# Fitting a minibinder to a GST N-terminal domain-containing protein

A tyrosine on one of the target's helices stands out at this binding site, with binder helices and a loop gathered around it. It belongs to a GST N-terminal domain-containing protein from Pseudomonadota, and its partner here is a 71-residue minibinder.

Target sequence: MCIRTLQRFLRIKRQLIVKLYISGNSPYARRARLAAREAGLMGMVEEIIISGFNELVKLGPGGKIPVLITDDGHSLCESLIITHYFNDLSEGKLLPSDPVQKGKCLALESVASVLMDSLFVRSMEKNYREEKKRSALVLEKEAERSRRCYESLAEMVREESESVSLASIAVAASLGYAGWRTPEDNWREGRSGLESYYDRLMERPAFTETMPRY

Starting binder: DDDDDEEAAAVAAAASWVLEAVGGGEVTDDSIYQVIMAMGDVPVPPLPAGSSESPPQRFLRKLRELVRRLS

Backbone model:
């Protein structure tokens, strides 16, 4: 057995370690943390609380959390990309392989992703933009987008199974953020099916373990 | 109390991020906004009952005060 053959054998037996850089209550970070847990990957995922801005920009050009560093050194940004990487590492545990069922899952995940971004823009503009620079148009248009997303989610979850997926993770992280930072939306009101869908997910350990402090 | 300590720590962390981001340059409202965006919002404890200031408003006020003192 030559050295190259032994090294290949040892690499096959070595457990992969990936590093997920996060901050406390980010809905984007929570989405990634949920996917790691629900995919059964916590034995190989190291969660690292980022120490500051200088560390963050050294990890990659995005300058935003979360960031995943793969075992072979690639830097992945965007929570959507990171959660799909986790799904691949789990051999497809969180996304159906059948093209029709996958398409339904991705459609739901995409609406949840748009909602999360819309809520984040509204939160940032409303809470942290200097009042004189605050855009009433941005707040109005993104509130309309958020509303369209709530209505679409409420319809789409009626056809969903009870199993956890990349879509259910994105929906739960987005609606949790809505309740925290945009409680005036009252997303539960008039959407009992969506409320039941969300509340069932909140019973799972991964969702309680990642609950933000509010 | 524990909530005040937790908020003070969160404000101090954000101030450190702001000072790092400007790299010795001027701290502006835009630089503070960009840091909070990079952090993915801030973890602030709830306010005492009867407060007229929202948790984000209180956090931002305290952050501005701290950065001013440190810069």
């Amino acid at each position: 057995m030559c050295i190259r053959t032994l090294q290949r054998f040892l690499r096959i037996k070595r457990q992969l370690i990936v590093k997920l850089y996060i901050s406390g209550n980010s809905p984007y970070a929570r989405r990634a943390r949920l996917a790691a847990r629900e995919a059964g990957l916590m034995g190989m995922v190291e969660e690292i609380i980022i120490s500051g801005f200088n560390e963050l920009v050294k990890l990659g050009p995005g300058g935003k959390i979360p960031v995943l560093i793969t075992d072979d050194g690639h830097s992945l940004c965007e929570s959507l990309i990171i959660t799909h990487y986790f799904n691949d590492l789990s051999e497809g545990k969180l996304l159906p392989s059948d093209p029709v069922q996958k398409g339904k899952c991705l459609a739901l995940e995409s609406v949840a992703s748009v909602l999360m971004d819309s809520l984040f823009v509204r939160s940032m503009e409303k809470n942290y933009r200097e009042e004189k620079k605050r855009s009433a148009l941005v707040l109005e248009k993104e509130a309309e987008r958020s509303r369209r997303c709530y209505e679409s989610l409420a319809e789409m979850v009626r056809e969903e199974s009870e199993s956890v997926s990349l879509a259910s993770i994105a929906v739960a992280a987005s609606l949790g953020y809505a309740g925290w930072r945009t409680p005036e939306d009252n997303w539960r009101e008039g959407r009992s099916g969506l409320e039941s869908y969300y509340d069932r997910l909140m019973e799972r350990p991964a969702f309680t373990e990642t609950m933000p402090r509010y | 109390d524990d909530d005040d300590d937790e908020e003070a720590a969160a404000v101090a962390a954000a101030a450190s991020w702001v000072l790092e981001a400007v790299g010795g340059g001027e701290v502006t409202d835009d630089s503070i906004y960009q840091v909070i965006m990079a952090m993915g919002d801030v973890p602030v404890p709830p306010l005492p009952a009867g407060s007229s200031e929202s948790p984000p408003q209180r956090f931002l006020r305290k952050l501005r005060e701290l950065v001013r003192r440190l810069s």

That tyrosine is Tyr128. The binder's second helix, the loop after it and its third helix all meet this residue, while its first helix rests against the target's Phe53. Each round applies swaps to the current lead, the best binder so far. Swaps always refer to the binder, and residue numbers above 71 always refer to the target. All structures and binding changes are computed predictions, with nothing measured in the lab.

## Round 1: Y33A + A38V

Y33A + A38V is predicted to be strongly deleterious. The binder's Tyr33 lies against Met124, Tyr128 and Arg129 and hydrogen-bonds to the arginine, whereas alanine only grazes Tyr128. Valine at 38 reaches the target's Leu56 and Gly63 but gives up contact with its Phe53 and a backbone hydrogen bond with its Ile65. Either swap could be responsible.

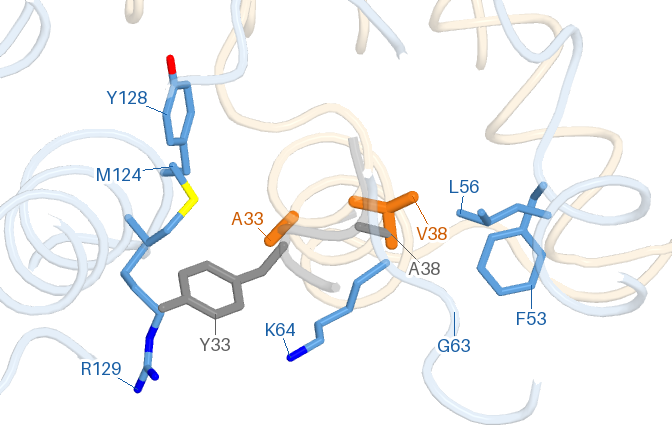
A38V and Y33A near the target's Phe53, Met124 and Tyr128, with old side chains in gray, new ones in orange and target residues in blue. The close-ups each come from a single predicted structure, whose polar contacts are dashed; some don't hold up in repeat predictions, and the text doesn't count them.

## Round 2: E6D + E20Y

E6D + E20Y underperforms by a wide margin in silico. The shorter aspartate at 6 loses the salt bridge to Arg213. Tyrosine at 20 rests on the target's Phe53 and Asn54, but without glutamate's hydrogen bonds to their backbone, so polar links disappear at both positions.

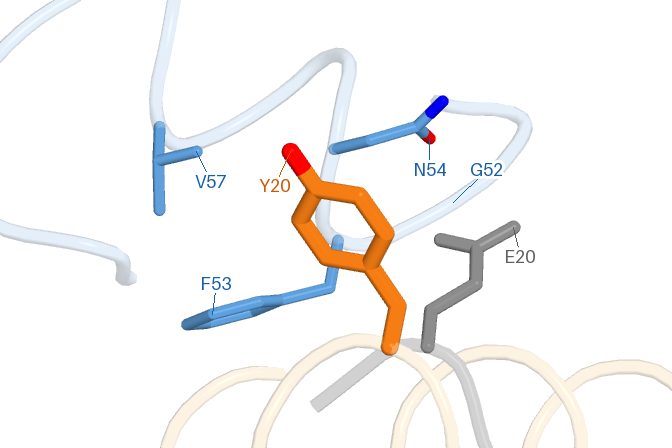
E20Y beside the target's Gly52, Phe53 and Asn54.

## Round 3: E6Y + D41S

With E6Y + D41S, predicted binding falls sharply. The binder's Asp41 hydrogen-bonds to Ser123, Tyr128 and Tyr177 and forms a salt bridge with Arg181. Serine, shorter and uncharged, keeps only a contact with Trp180. Losing that network is the likelier cause, although tyrosine at 6 also trades the Arg213 salt bridge for simple packing.

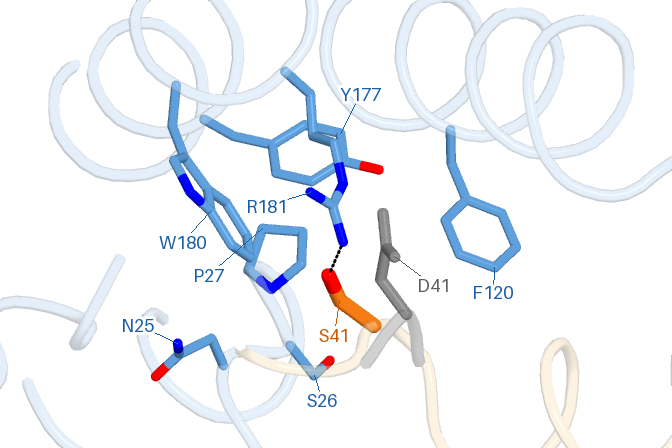
D41S among the target's Tyr177, Trp180 and Arg181.

## Round 4: A38K + P56I

The pair A38K + P56I underperforms in silico. Isoleucine at 56 touches Asn127 and Tyr128, just as proline does. Lysine at 38 stays against the target's Phe53, but backbone hydrogen bonds to its Ile65 and Ser23 vanish while one to its Ser26 appears. The longer side chain may be displacing the binder's backbone.

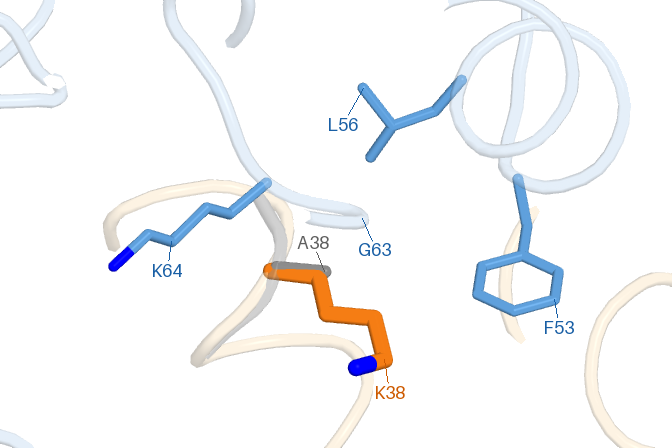
A38K with the target's Phe53, Leu56, Gly63 and Lys64.

## Round 5: I36H + M39N

The prediction for I36H + M39N is strongly deleterious. Histidine keeps isoleucine's neighbors, Met124 and Tyr128, but offers them a more polar surface. Asparagine at 39 loses the backbone hydrogen bond to the target's Ser23, and the binder's Tyr33 and Asp41 shed contacts too. One or both positions may need a hydrophobic side chain to seat this helix.

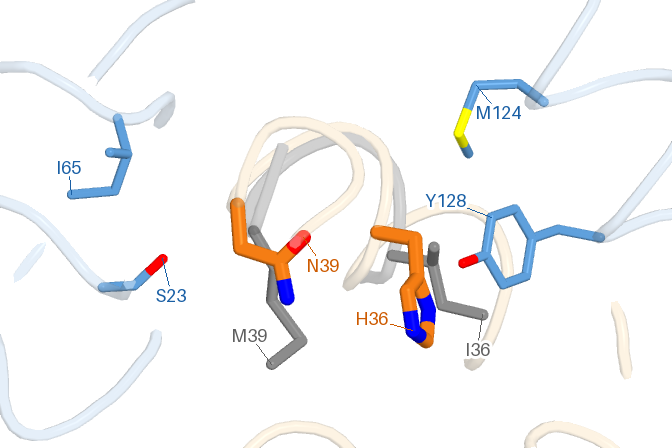
I36H and M39N near the target's Ser23, Ile65, Met124 and Tyr128.

## Round 6: E6L + S52T

E6L + S52T is predicted to be neutral, so the starting design remains the current lead. Leucine at 6 replaces the salt bridge with packing against Arg213 and Tyr214, and binder position 52 has no lasting target contact either way. The salt bridge seems dispensable, at least when packing takes its place.

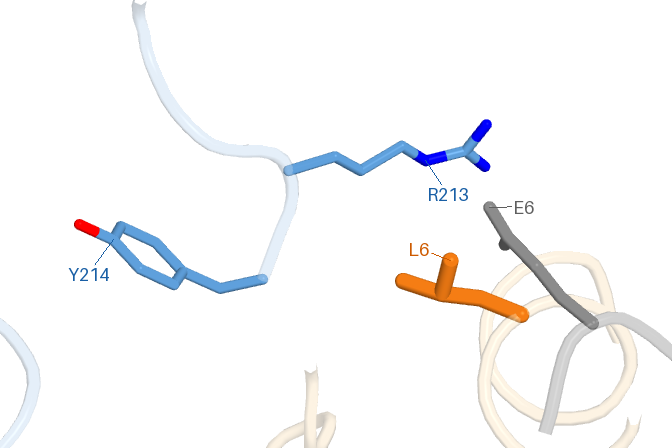
E6L next to the target's Arg213 and Tyr214.

## Round 7: V22A + A38S

V22A + A38S comes out level with the current lead in silico and is not kept. Binder position 22 lies outside the interface. Serine at 38 preserves the backbone bond with the target's Ile65 and adds a hydrogen bond to the backbone of its Gly63. A small side chain apparently fits where valine and lysine disturb the backbone pairing.

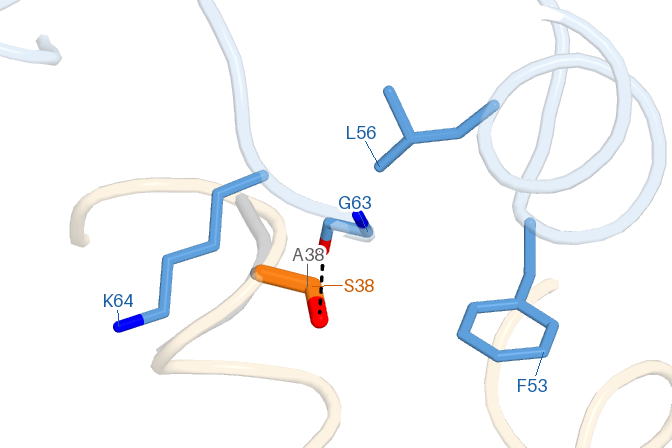
A38S beside the target's Phe53, Gly63 and Lys64.

## Round 8: G40H + V42A

G40H + V42A is predicted to be deleterious. Glycine at 40 only brushes the target, while histidine reaches the target's Tyr28, Lys64 and Phe120 and bonds to its Ile65 backbone. Alanine at 42 keeps the backbone bond to Arg181. However, the binder's Met39 loses its bond to the target's Ser23, so the added contacts may come at the expense of the existing fit.

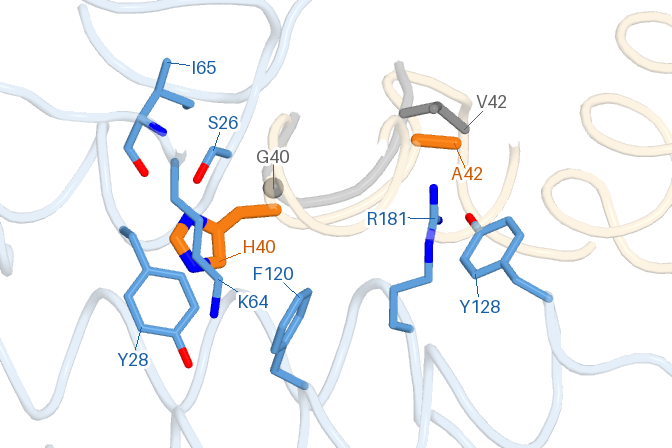
G40H and V42A with the target's Tyr28, Ile65, Phe120 and Arg181.

## Round 9: A38I + G40L

In silico, A38I + G40L badly underperforms. Leucine at 40 gains contacts with the target's Ser26, Tyr28, Ile65 and Phe120, and isoleucine at 38 still meets its Phe53. Yet the backbone hydrogen bonds to the target's Ile65 and Ser23 both go. Extra bulk here probably prevents the close approach those bonds require.

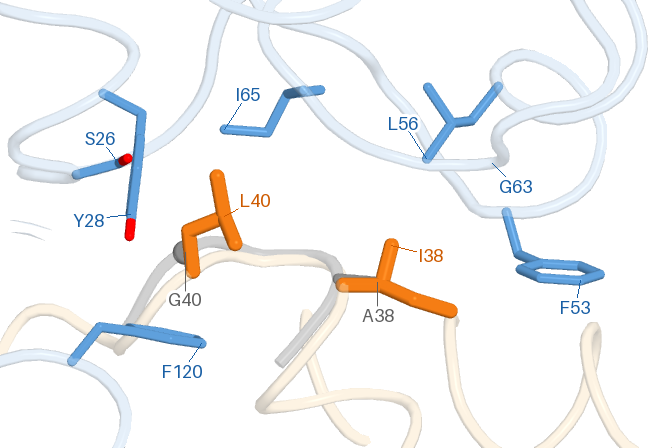
A38I and G40L among the target's Tyr28, Phe53, Ile65 and Phe120.

## Round 10: Y33I + A38L

Combining Y33I + A38L is predicted to be deleterious. Isoleucine at 33 still touches Tyr128 and Arg129, but loses Met124 and the hydrogen bond to the arginine. Leucine at 38, like the other bulky residues tried there, forfeits the backbone bond with the target's Ile65. The salt bridge from the binder's Asp30 to Lys133 also disappears.

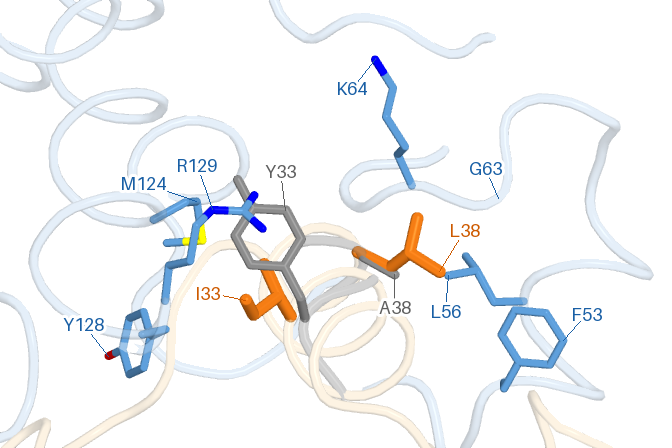
A38L and Y33I near the target's Phe53, Lys64, Tyr128 and Arg129.

## Round 11: Y33Q + V42F

Y33Q + V42F underperforms the current lead in silico. Glutamine at 33 hydrogen-bonds to Arg129 and the Met124 backbone but lacks the ring's packing. Phenylalanine at 42 keeps the backbone bond to Arg181 and loses contact with Tyr128. Polar bonds may be a poor substitute for covering this patch, though the two swaps cannot be separated.

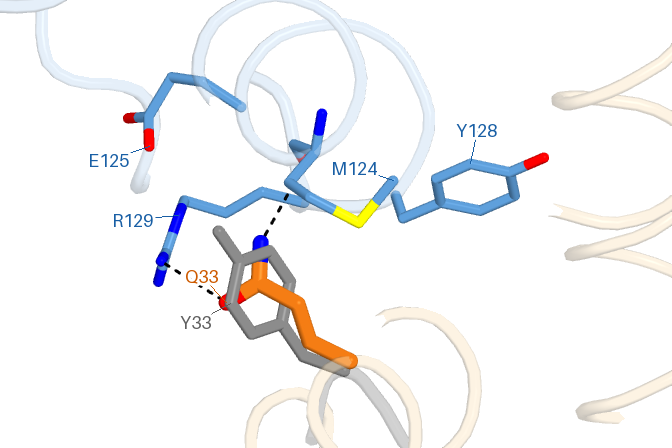
Y33Q beside the target's Met124, Tyr128 and Arg129.

## Round 12: Y33F + V42I

The predicted effect of Y33F + V42I is neutral, and the current lead stays. Phenylalanine at 33 covers Met124, Tyr128 and Arg129 without tyrosine's hydrogen bond, while isoleucine at 42 reproduces valine's contacts. Together with the alanine, isoleucine and glutamine variants, this suggests that the ring at 33 matters more than its hydroxyl.

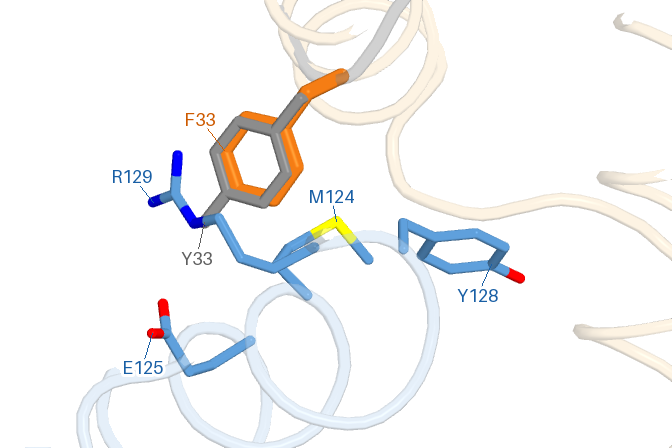
Y33F with the target's Met124, Tyr128 and Arg129.

## Round 13: W17F + M37F

W17F + M37F makes little difference in silico and is not carried forward. Phenylalanine at 17 meets the same target residues as tryptophan: Ile50, Gly52, Phe53 and Leu56. At 37, it keeps methionine's contacts with Phe120 and Met124 and adds the target's Lys64. Both greasy patches seem to accept another large hydrophobic side chain.

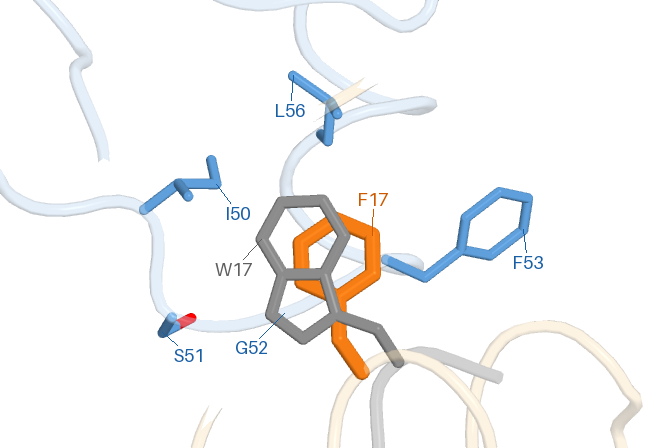
W17F against the target's Ile50, Gly52, Phe53 and Leu56.

## Round 14: S16R + P43F

S16R + P43F is predicted to be beneficial, and the variant becomes the current lead. Proline at 43 touches only the target's Asn25, whereas phenylalanine also reaches Trp180, Pro212 and Arg213, all of which offer surfaces suited to a ring. Neither serine nor arginine at 16 holds a target contact in this model. That points to the phenylalanine, but no variant tests it alone.

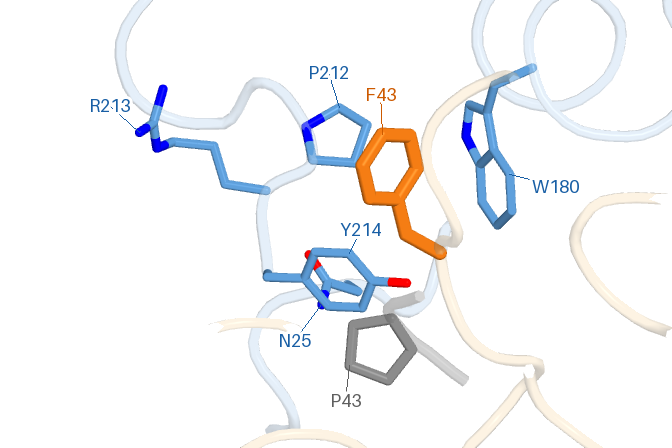
P43F among the target's Asn25, Trp180, Pro212 and Arg213.

## Round 15: E20A + L60R

Against the new lead, E20A + L60R underperforms in silico. Alanine at 20 cannot make glutamate's hydrogen bonds to the backbone of the target's Phe53 and Asn54. Arginine at 60 still leans on Tyr128, but brings a charge to a contact that was hydrophobic. Both changes could contribute.

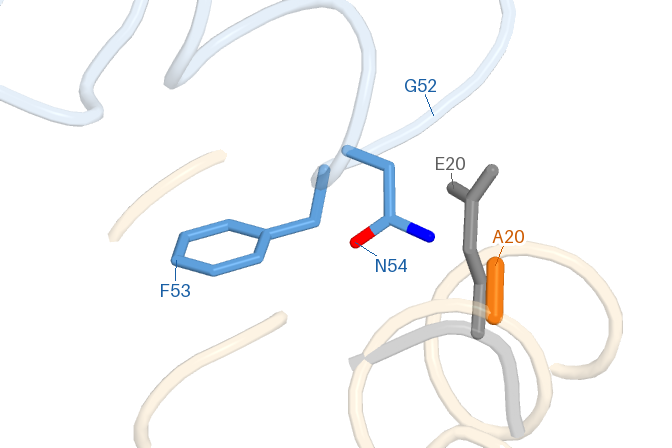
E20A near the target's Gly52, Phe53 and Asn54.

## Round 16: E7L + P56E

E7L + P56E outperforms in silico, so both swaps join the current lead. Glutamate at 56 retains proline's contacts with Asn127 and Tyr128 and forms a salt bridge with Arg181. Leucine at 7 lets go of Tyr214, while the backbone of the binder's Val42 gains a hydrogen bond to Tyr128. The new charge pair is a plausible explanation, though its effect is not isolated.

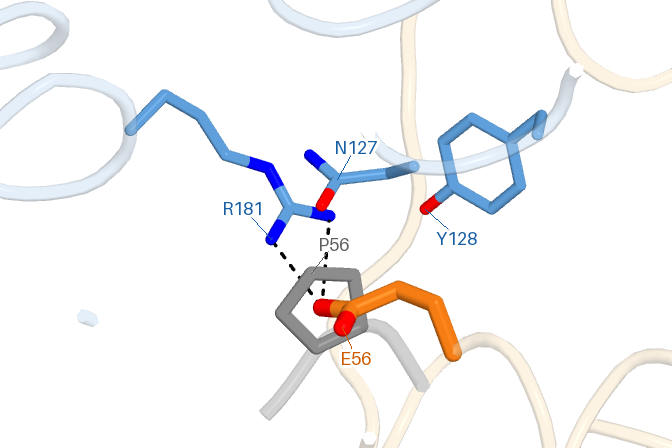
P56E beside the target's Asn127, Tyr128 and Arg181.

## Round 17: E6L + E20Q

E6L + E20Q is predicted to be strongly deleterious. Glutamine at 20 bonds to the backbone of the target's Phe53 but no longer to its Asn54. Those residues sit at the start of a helix, where exposed backbone NH groups generally favor a carboxylate. E6L may share the cost, since it loses the Arg213 salt bridge without the replacement packing seen in round 6.

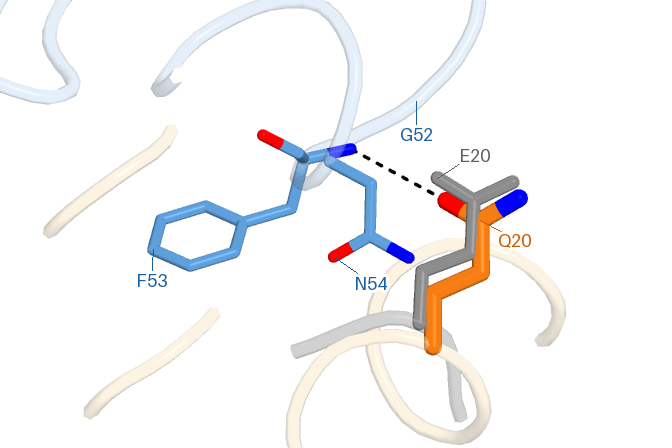
E20Q with the target's Gly52, Phe53 and Asn54.

## Round 18: A9R + A10R

A9R + A10R falls far short of the current lead in silico. Neither alanine has a stable target contact, and the variant cannot be placed on the target with confidence, so contacts do not explain the result. Adjacent bulky, positive side chains might disturb the first helix or its approach.

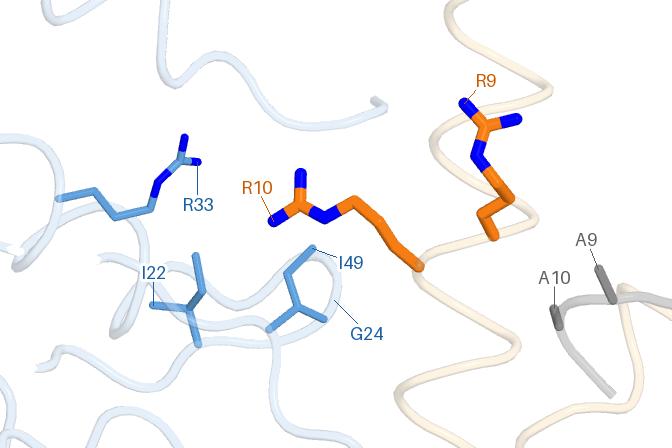
A9R and A10R, overlaid on the earlier design's pose, near the target's Ile22, Gly24, Arg33 and Ile49.

## The final design

The best design is the one from round 16, carrying E7L + S16R + P43F + P56E. It far outperforms the starting binder in silico, and its interface is predicted with confidence.

Final binder: DDDDDELAAAVAAAARWVLEAVGGGEVTDDSIYQVIMAMGDVFVPPLPAGSSESPEQRFLRKLRELVRRLS

In this model, the binder's Arg16 hydrogen-bonds to the backbone of the target's Ser51, and its Phe43 keeps only the Arg213 contact. Both details are reasons for caution in crediting round 14 to the ring alone.

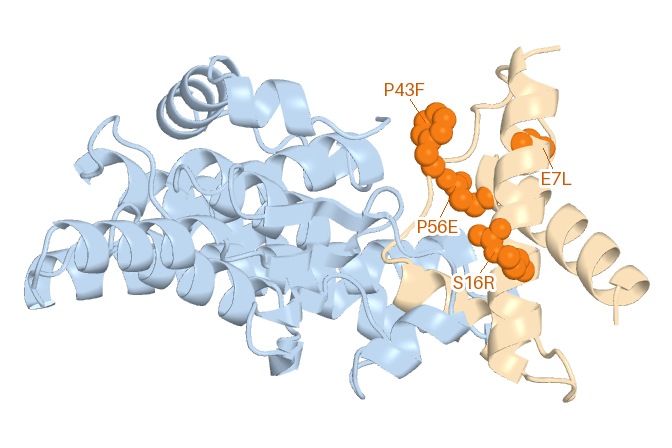
The final complex, with the target in pale blue, the binder in pale orange and side chains that differ from the start as orange spheres.

## What this target wants from a binder

Because swaps came in pairs, preferences at single positions are inferences. The predictions favor acidic side chains at three binder positions: Glu20 against the backbone of the target's Phe53 and Asn54, Asp41 among Ser123, Tyr128, Tyr177 and Arg181, and Glu56 as another partner for Arg181.

They also favor hydrophobic cover. On the binder, that means an aromatic ring at 33 and nonpolar residues at 36 and 60 around Tyr128, large hydrophobic side chains at 17 and 37, and probably phenylalanine at 43.

Binder positions 38 and 40 fare best when small, with alanine or serine at 38 and glycine at 40, which appears to preserve backbone hydrogen bonds to the target's Ile65 and Ser23. The predictions argue against bulk there, even when it adds contacts. They also disfavor removing the carboxylates at 20 and 41, making 36 and 39 polar together, and placing arginines at both 9 and 10.